# Minibinder variants against a bacterial YbjN domain-containing protein

Target, YbjN domain-containing protein (Bacteria): MSRGEPAPVRTSAAEIARFFRRYGWSFERLEGDTFRTGFRGKNAAFVALVRVTRHWVVFTVNPLLKAPDAGFGAATLRALAVANQHANLAKLGIDDDGDAFINVELPAEGFAFSHFVAALGALAHFADTLVVPLLQAQIVDDRRL

Starting binder, the first working design: LDKAIAELAANSTVSPEKLRRALEEHMKKNGVALPDSEDEEYKKFPIIGDDPDVSPDMKQLLKMLLQRAEEEQAAQ

Folding the sequences together gives this model.
Amino acid sequence: MSRGEPAPVRTSAAEIARFFRRYGWSFERLEGDTFRTGFRGKNAAFVALVRVTRHWVVFTVNPLLKAPDAGFGAATLRALAVANQHANLAKLGIDDDGDAFINVELPAEGFAFSHFVAALGALAHFADTLVVPLLQAQIVDDRRL
Amino acid sequence: LDKAIAELAANSTVSPEKLRRALEEHMKKNGVALPDSEDEEYKKFPIIGDDPDVSPDMKQLLKMLLQRAEEEQAAQ
């Protein structure tokens, strides 16, 4: 740590609440330093969670897509993997229940309002723009022909 | 959603009406809410617009995924 410079401060749920209010984004504070929020895009509407841990601020849409009973097929899984290559800041995956998710994880240390805006913006943008090609891939998988 | 359907239809022999029906059916099946959902929970959330920070790589990716899905459908 450089002398004369303050150590990076870990953000907190109180600071995240201030960021939500400053940005003007609707939210509900939940248990466990978790916030429920959401957004409406051009293609779909989404519920999102923001969770503060000791080391991470995690912005998540889960499910992005609920898995069908038989699980996701090859076209959808390939589309998820390809989308990861091109997503900025956000990542996509399959959770323990088999559902598709998208999230942004940033360090809690030195977390600033600009990071909050960037993370929510990336989450919202990529969730909305990616949901259509993922649904199209799911349509392909359902036809199996 | 209308813009996305128009883009899909432009690169497909399937009518926009068939594409919309299939997408909306899969939105329901896969738990994806419509952008204009009447659900009170969604009404309180902000509407996101065209963000000028959308990278060109992201736009190209969407085009590629749509084209690949169409090619796989045509091959079946």

Every structure and binding effect on this page is a computed prediction; nothing here has been measured.

## 1. p.Lys28Glu/p.Tyr42Phe

Lys28 sits on the binder's helix 2 and has no steady contact with the target. Tyr42 is in the long loop between helices 2 and 3, where it packs on target Ala45, Phe46 and Val47 and makes a backbone hydrogen bond to target Arg40.

Entry p.Lys28Glu/p.Tyr42Phe, predicted effect: neutral for binding. The working design stays as it is.

Phe42 keeps all of Tyr42's contacts, and Glu28 touches nothing steadily. The likely reading is that the aromatic ring matters at position 42 and the hydroxyl adds little. Binder Asp50 also loses its salt bridge with target Lys42, and the contacts don't show why this costs nothing.

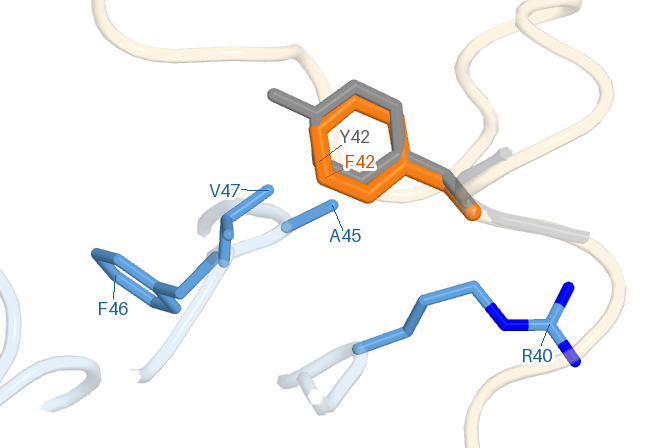
Close-up of p.Tyr42Phe with target Arg40, Ala45, Phe46 and Val47; the old side chain is gray, the new one orange and the target's residues blue. These views use one predicted model apiece and draw its polar contacts as dashes; the description keeps to bonds found in a majority of the models.

## 2. p.Ser55Asn/p.Leu61Gln/p.Leu62Ile

Ser55, late in the same loop, has no steady contact. On helix 3, Leu61 packs on target Ala83 and His86, and Leu62 on target Thr129, Leu130 and Pro133.

Curator note: with p.Ser55Asn/p.Leu61Gln/p.Leu62Ile in place, the binder is predicted to bind the target about the same. The mutations are not carried forward.

Asn55 now packs on target His125, while Gln61 and Ile62 have no steady contact. Losing two leucine contacts would normally look costly, so this stretch of helix 3 probably contributes little in this pose.

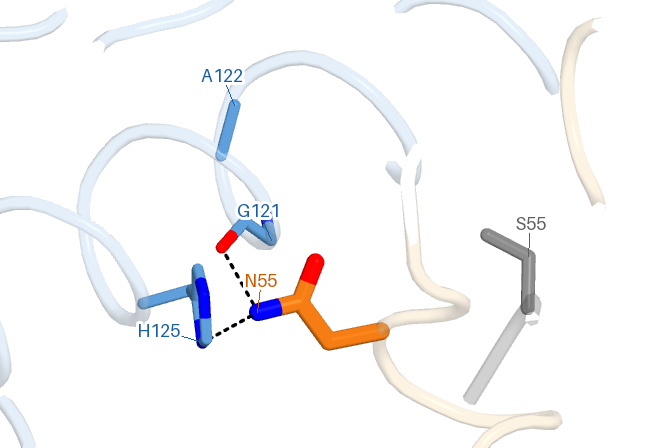
Close-up of p.Ser55Asn with target Gly121, Ala122 and His125, the old binder laid onto the new pose.

## 3. p.Glu41Asp/p.Ile48Gln

Both residues are in the long loop. Glu41 forms a salt bridge with target Arg36. Ile48 packs on target Phe39, Gly41, Ala124 and Asp128, and pairs backbone to backbone with target Arg40.

p.Glu41Asp/p.Ile48Gln vs. the working design (predicted binding): advantage to the working design, which stays.

The variant's modelled pose is too uncertain for its contacts to be read. A plausible reason is that polar Gln48 suits the greasy surface of Phe39 and Ala124 less well than isoleucine, but the shorter acid at position 41 may share the blame.

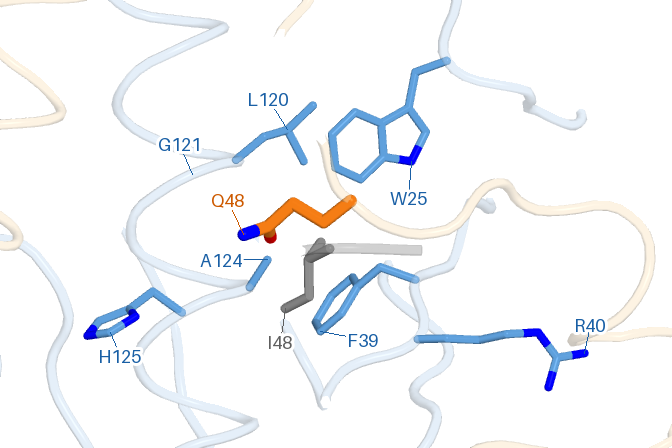
Close-up of p.Ile48Gln with target Trp25, Phe39, Arg40, Leu120, Gly121, Ala124 and His125.

## 4. p.Ala22Leu/p.Leu61Val

Ala22, on helix 2, packs on target Ile139. Leu61, on helix 3, packs on target Ala83 and His86.

Entry p.Ala22Leu/p.Leu61Val, predicted effect: neutral for binding. The working design is unchanged.

Leu22 only grazes Ile139, and Val61 has no steady contact. The larger side chain at position 22 evidently does not bring more packing in the model, and the contacts don't explain why the losses go unpunished.

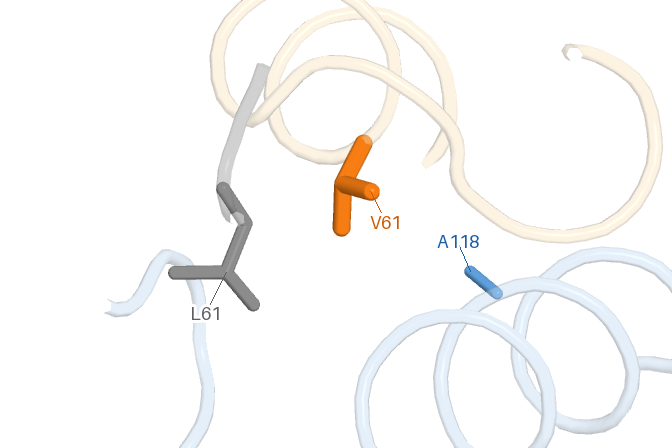
Close-up of p.Leu61Val with target Ala118, the old binder laid onto the new pose.

## 5. p.Leu19Ile/p.Lys29Arg

Both positions are on helix 2. Leu19 has no steady contact with the target, whereas Lys29 forms a salt bridge with target Asp142.

Curator note: with p.Leu19Ile/p.Lys29Arg in place, the binder is expected to bind the target about the same. The working design stays.

Arg29 keeps the salt bridge, and Ile19 still has no steady contact. Elsewhere, binder Leu8 gains packing on target Gln136. Lysine and arginine are both positively charged, so either probably serves opposite Asp142.

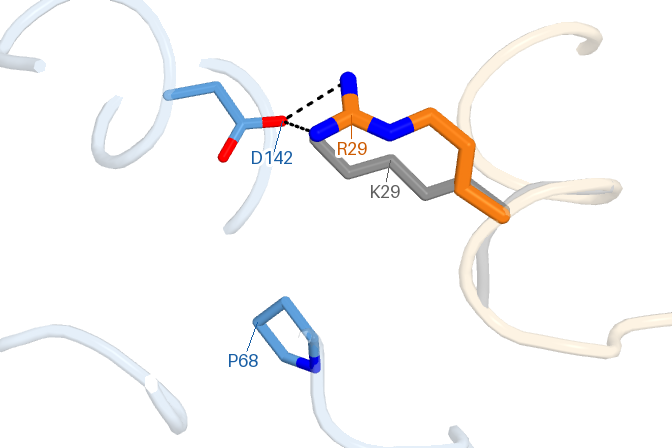
Close-up of p.Lys29Arg with target Pro68 and Asp142.

## 6. p.His26Phe/p.Val54Tyr

His26, on helix 2, packs on target Gln138 and Ile139 and has a hydrogen bond to target Asp142. Val54, in the loop just before helix 3, packs on target His125.

p.His26Phe/p.Val54Tyr vs. the working design (predicted binding): a large advantage to the variant, which becomes the new working design.

Phe26 gives up the hydrogen bond but packs on target Leu135 as well as Gln138 and Ile139. Tyr54 has no steady contact. The whole pose shifts: Asn30 gains a hydrogen bond to target Gln138, and Asp57 packs on target Val132 and makes a backbone hydrogen bond to Gln136. Leu1 and Ala4 lose their contacts. A greasy ring plausibly suits Leu135 and Ile139, though the two mutations are not separated here.

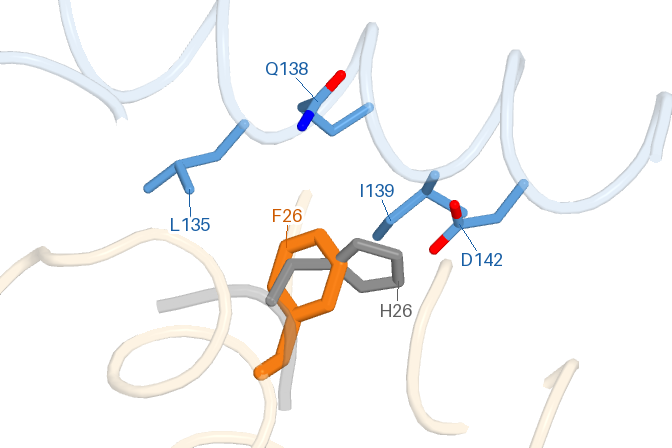
Close-up of p.His26Phe with target Leu135, Gln138, Ile139 and Asp142.

## 7. p.Tyr42Phe/p.Lys44Ala/p.Gln67Met

Tyr42 still packs on target Ala45, Phe46 and Val47, with its backbone hydrogen bond to Arg40. Lys44, nearby in the loop, makes a backbone hydrogen bond to target Ser26. Gln67, on helix 3, only brushes target Arg143.

Entry p.Tyr42Phe/p.Lys44Ala/p.Gln67Met, predicted effect: neutral for binding. The working design stays.

Phe42 again keeps the old contacts, and Ala44 keeps the bond to Ser26. Met67 has no steady contact. Since the bond at position 44 comes from the backbone, the lysine side chain is probably dispensable.

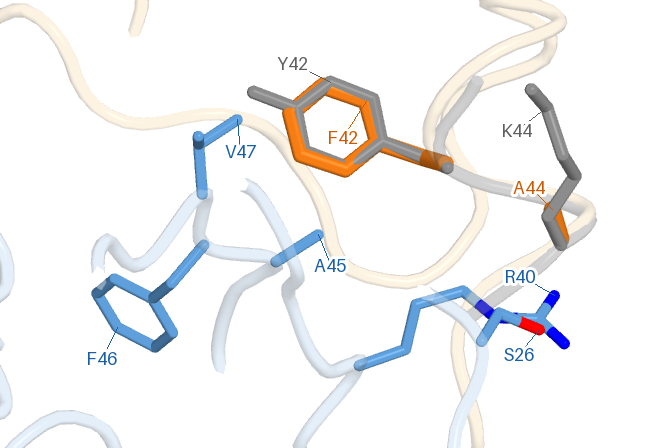
Close-up of p.Tyr42Phe and p.Lys44Ala with target Ser26, Arg40, Ala45, Phe46 and Val47.

## 8. p.Lys43Arg/p.Gln67Tyr

Lys43, in the loop, has marginal contact with target Arg40. Gln67, on helix 3, has equally marginal contact with target Arg143.

Curator note: with p.Lys43Arg/p.Gln67Tyr in place, the binder is predicted to bind the target about the same. Neither mutation is carried forward.

Arg43 touches Arg40 as lightly as before. Tyr67 now packs on Arg143, yet this brings no visible benefit; the site is probably too peripheral to matter much.

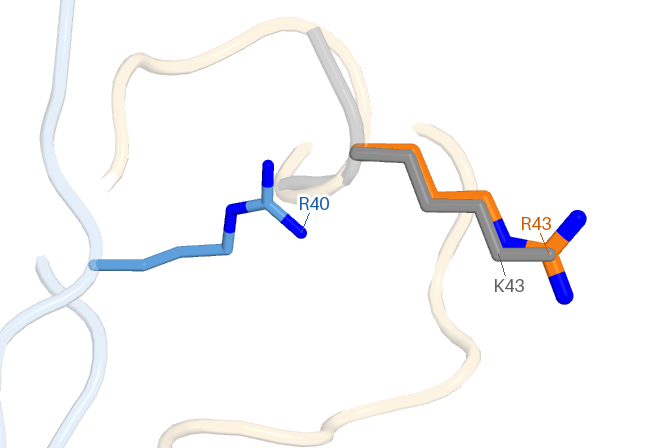
Close-up of p.Lys43Arg with target Arg40.

## 9. p.Phe45Pro/p.Met64Gln

Phe45, in the loop, packs on target Thr37, Gly38 and Phe39 and makes a backbone hydrogen bond to target Arg40. Met64, on helix 3, packs on target Gln136 and Ile139.

p.Phe45Pro/p.Met64Gln vs. the working design (predicted binding): a large advantage to the working design, which stays.

No pose is predicted with enough confidence to give the new contacts. Proline lacks the aromatic ring that lay against Phe39, and glutamine is more polar than methionine beside Ile139. Either change could plausibly hurt, and the pair does not say which dominates.

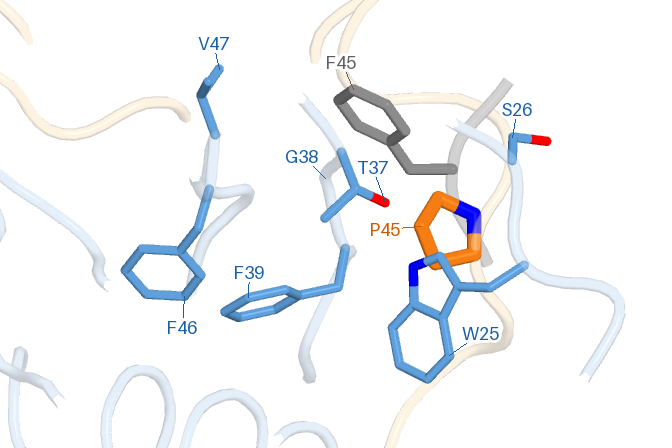
Close-up of p.Phe45Pro with target Trp25, Ser26, Thr37, Gly38, Phe39, Phe46 and Val47.

## 10. p.Tyr42Lys/p.Arg68Phe

Tyr42 has the packing and backbone hydrogen bond described above. Arg68, on helix 3, forms a salt bridge with target Asp142.

Entry p.Tyr42Lys/p.Arg68Phe, predicted effect: unfavorable for binding. The working design stays.

Lys42 keeps the backbone bond to Arg40 but loses the packing on Ala45, Phe46 and Val47. Phe68 loses the salt bridge and merely skims target Arg143. Binder Ala33 and Pro35 also lose packing, on target Ala45 and Lys42 respectively. A charged, flexible chain is probably a poor stand-in for the ring at position 42, but the lost charge pair at 68 may weigh as much.

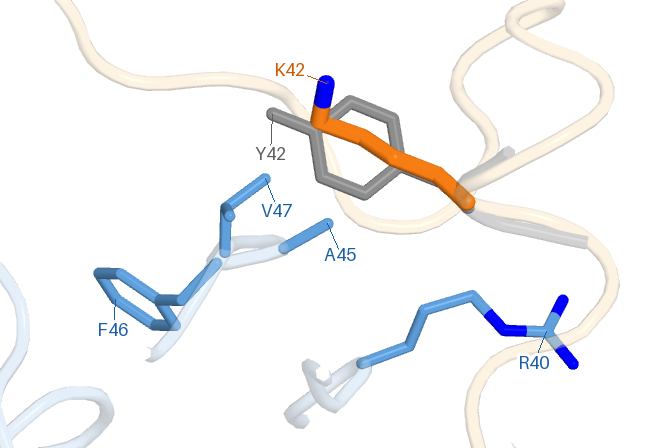
Close-up of p.Tyr42Lys with target Arg40, Ala45, Phe46 and Val47.

## 11. p.Lys43Arg/p.Ile47Val

Both positions are in the loop and face target Arg40: Lys43 has only marginal contact with it, while Ile47 packs on it.

Curator note: with p.Lys43Arg/p.Ile47Val in place, the binder is expected to bind the target about the same. The working design stays.

Arg43 behaves like Lys43, and the smaller Val47 makes only light contact. Neighboring Ile48 loses its packing on target Gly41. The side chain at position 47 probably has little to contribute beyond its bulk.

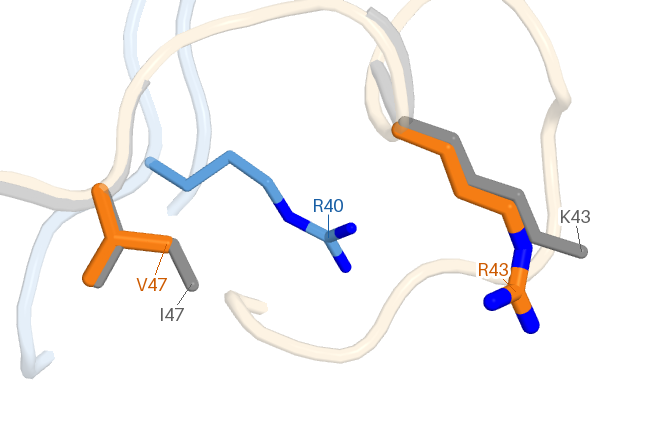
Close-up of p.Ile47Val and p.Lys43Arg with target Arg40.

## 12. p.Lys44Gly/p.Gly49Asp/p.Lys59Leu

Lys44 has its backbone hydrogen bond to target Ser26. Gly49, further along the loop, lies close to target Arg40, Gly41 and Lys42 with only faint contact. Lys59, on helix 3, has no steady contact.

p.Lys44Gly/p.Gly49Asp/p.Lys59Leu vs. the working design (predicted binding): advantage to the variant, which becomes the new working design.

Gly44 keeps the bond to Ser26, Asp49 packs on Lys42, and Leu59 still touches nothing steadily. Pro35 and Ser37 gain backbone hydrogen bonds to Arg40, and Glu41 packs on target Val47; Ala33 loses packing on Ala45, and Phe45 its backbone bond to Arg40. Placing a negative charge beside Lys42 is a plausible source of the gain, though the mutations are not tested apart.

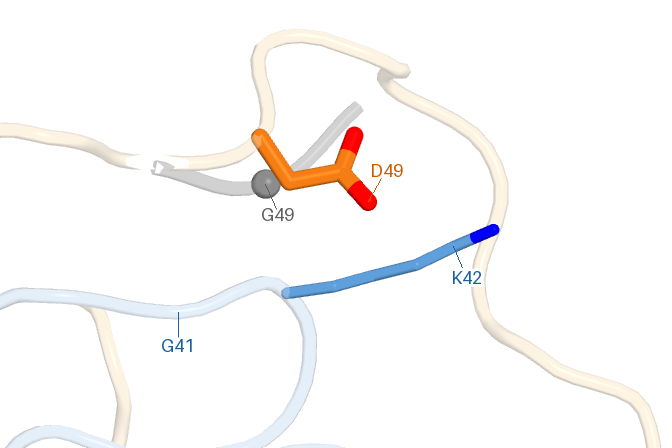
Close-up of p.Gly49Asp with target Gly41 and Lys42.

## 13. p.Thr13Ser/p.Glu38Asp

Thr13 and Glu38 are both in loops, and neither has a steady contact with the target.

Entry p.Thr13Ser/p.Glu38Asp, predicted effect: neutral for binding. The working design stays.

Ser13 and Asp38 have no steady contact either. Small, conservative changes away from the interface would be expected to matter little.

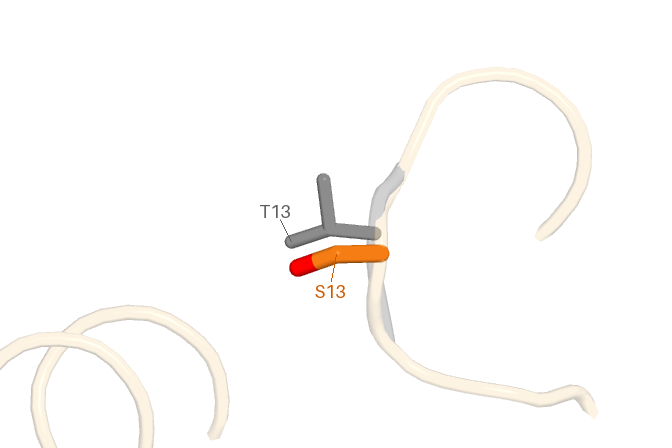
Close-up of p.Thr13Ser, with no target residue close enough to be drawn.

## 14. p.Ala6Lys/p.Tyr54Val

Ala6, on helix 1, has no steady contact. Tyr54, before helix 3, has slight contact with target Lys42. The second mutation restores the residue of the starting binder.

Curator note: with p.Ala6Lys/p.Tyr54Val in place, the binder is predicted to bind the target better. Both mutations enter the new working design.

Lys6 still has no steady contact, and Val54 touches Lys42 as slightly as Tyr54 did. The one listed gain is binder Asp51 packing on Lys42. That is thin evidence, and the contacts do not really explain the improvement.

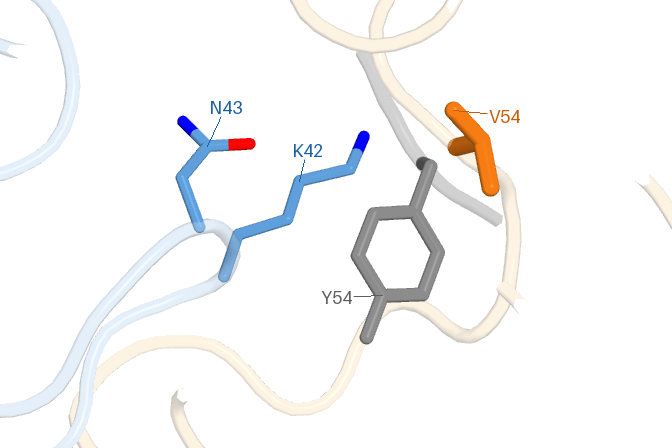
Close-up of p.Tyr54Val with target Lys42 and Asn43.

## 15. p.Phe26Gln/p.Pro35Ala

Phe26 packs on target Leu135, Gln138 and Ile139. Pro35, in the loop, packs on target Lys42, Asn43 and Ala44 and makes a backbone hydrogen bond to Arg40.

p.Phe26Gln/p.Pro35Ala vs. the working design (predicted binding): a large advantage to the working design, which stays.

Gln26 still packs on the same residues and adds a hydrogen bond to target Asp142. Ala35 keeps its backbone bond but packs only on Ala44. The pose shifts, with Leu1 and Ala4 regaining contacts seen in the starting binder, while Asn30 loses its hydrogen bond to Gln138. Polar glutamine is probably a poorer match than phenylalanine for Leu135 and Ile139, but the smaller Ala35 may also contribute.

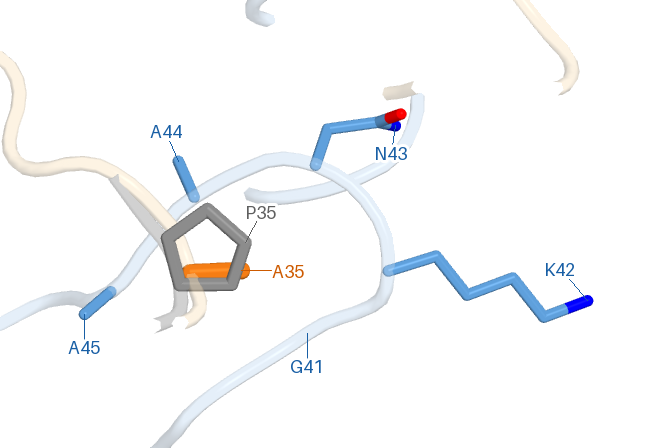
Close-up of p.Pro35Ala with target Gly41, Lys42, Asn43, Ala44 and Ala45.

## 16. p.Val54Thr/p.Leu65Lys

Val54 has slight contact with target Lys42. Leu65, on helix 3, packs on target Ile139.

Entry p.Val54Thr/p.Leu65Lys, predicted effect: strongly unfavorable for binding. The working design stays.

Lys65 still packs on Ile139, but Thr54 has no steady contact. Asp49 and Asp51 lose their packing on Lys42, and Asp51 its salt bridge there. A charged lysine likely suits greasy Ile139 poorly; the part played by Thr54 is unresolved.

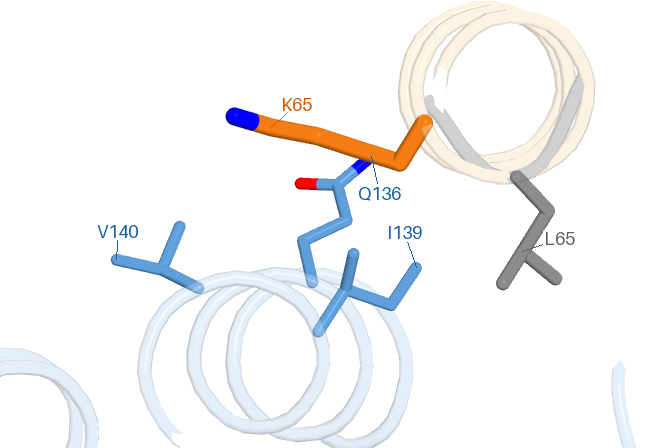
Close-up of p.Leu65Lys with target Gln136, Ile139 and Val140, the old binder laid onto the new pose.

## Final design

The best design is the variant from section 14. It differs from the starting binder by p.Ala6Lys, p.His26Phe, p.Lys44Gly, p.Gly49Asp and p.Lys59Leu, and is predicted to bind far better than that binder.

Final binder: LDKAIKELAANSTVSPEKLRRALEEFMKKNGVALPDSEDEEYKGFPIIDDDPDVSPDMLQLLKMLLQRAEEEQAAQ

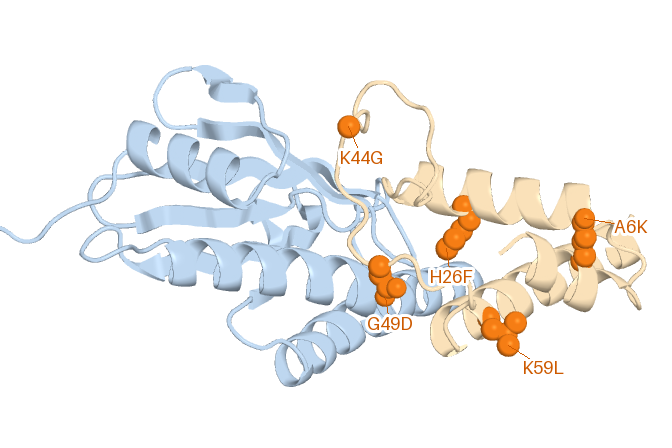
The whole final complex, with the target pale blue, the binder pale orange and the side chains that differ from the start shown as orange spheres.

## What this target wants from a binder

The predictions favor a greasy helical face against target Leu135 and Ile139. Phe26 is the preferred residue on helix 2, and Leu61, Met64 and Leu65 line the same region from helix 3. Polar or charged replacements at 26, 64 and 65 all appear in variants that fare much worse, though always with a second mutation. Position 61 was varied only in the earlier pose, so its tolerance there may not carry over.

The loop needs an aromatic side chain at 42, where Phe matches Tyr. Phe45 and Ile48 supply further greasy contact around target Phe39, and the predictions give reason to avoid proline at 45 and glutamine at 48. Pro35 is best kept. Position 44 works mainly through its backbone and tolerates small residues.

Charge should complement the target: acids at 49 and 51 near Lys42, and positive residues at 29 and 68 near Asp142. Arginine can replace lysine at 29, while losing the charge at 68 coincides with a worse prediction. Positions 6 and 59 improved only in company and without steady contacts, so their value remains open.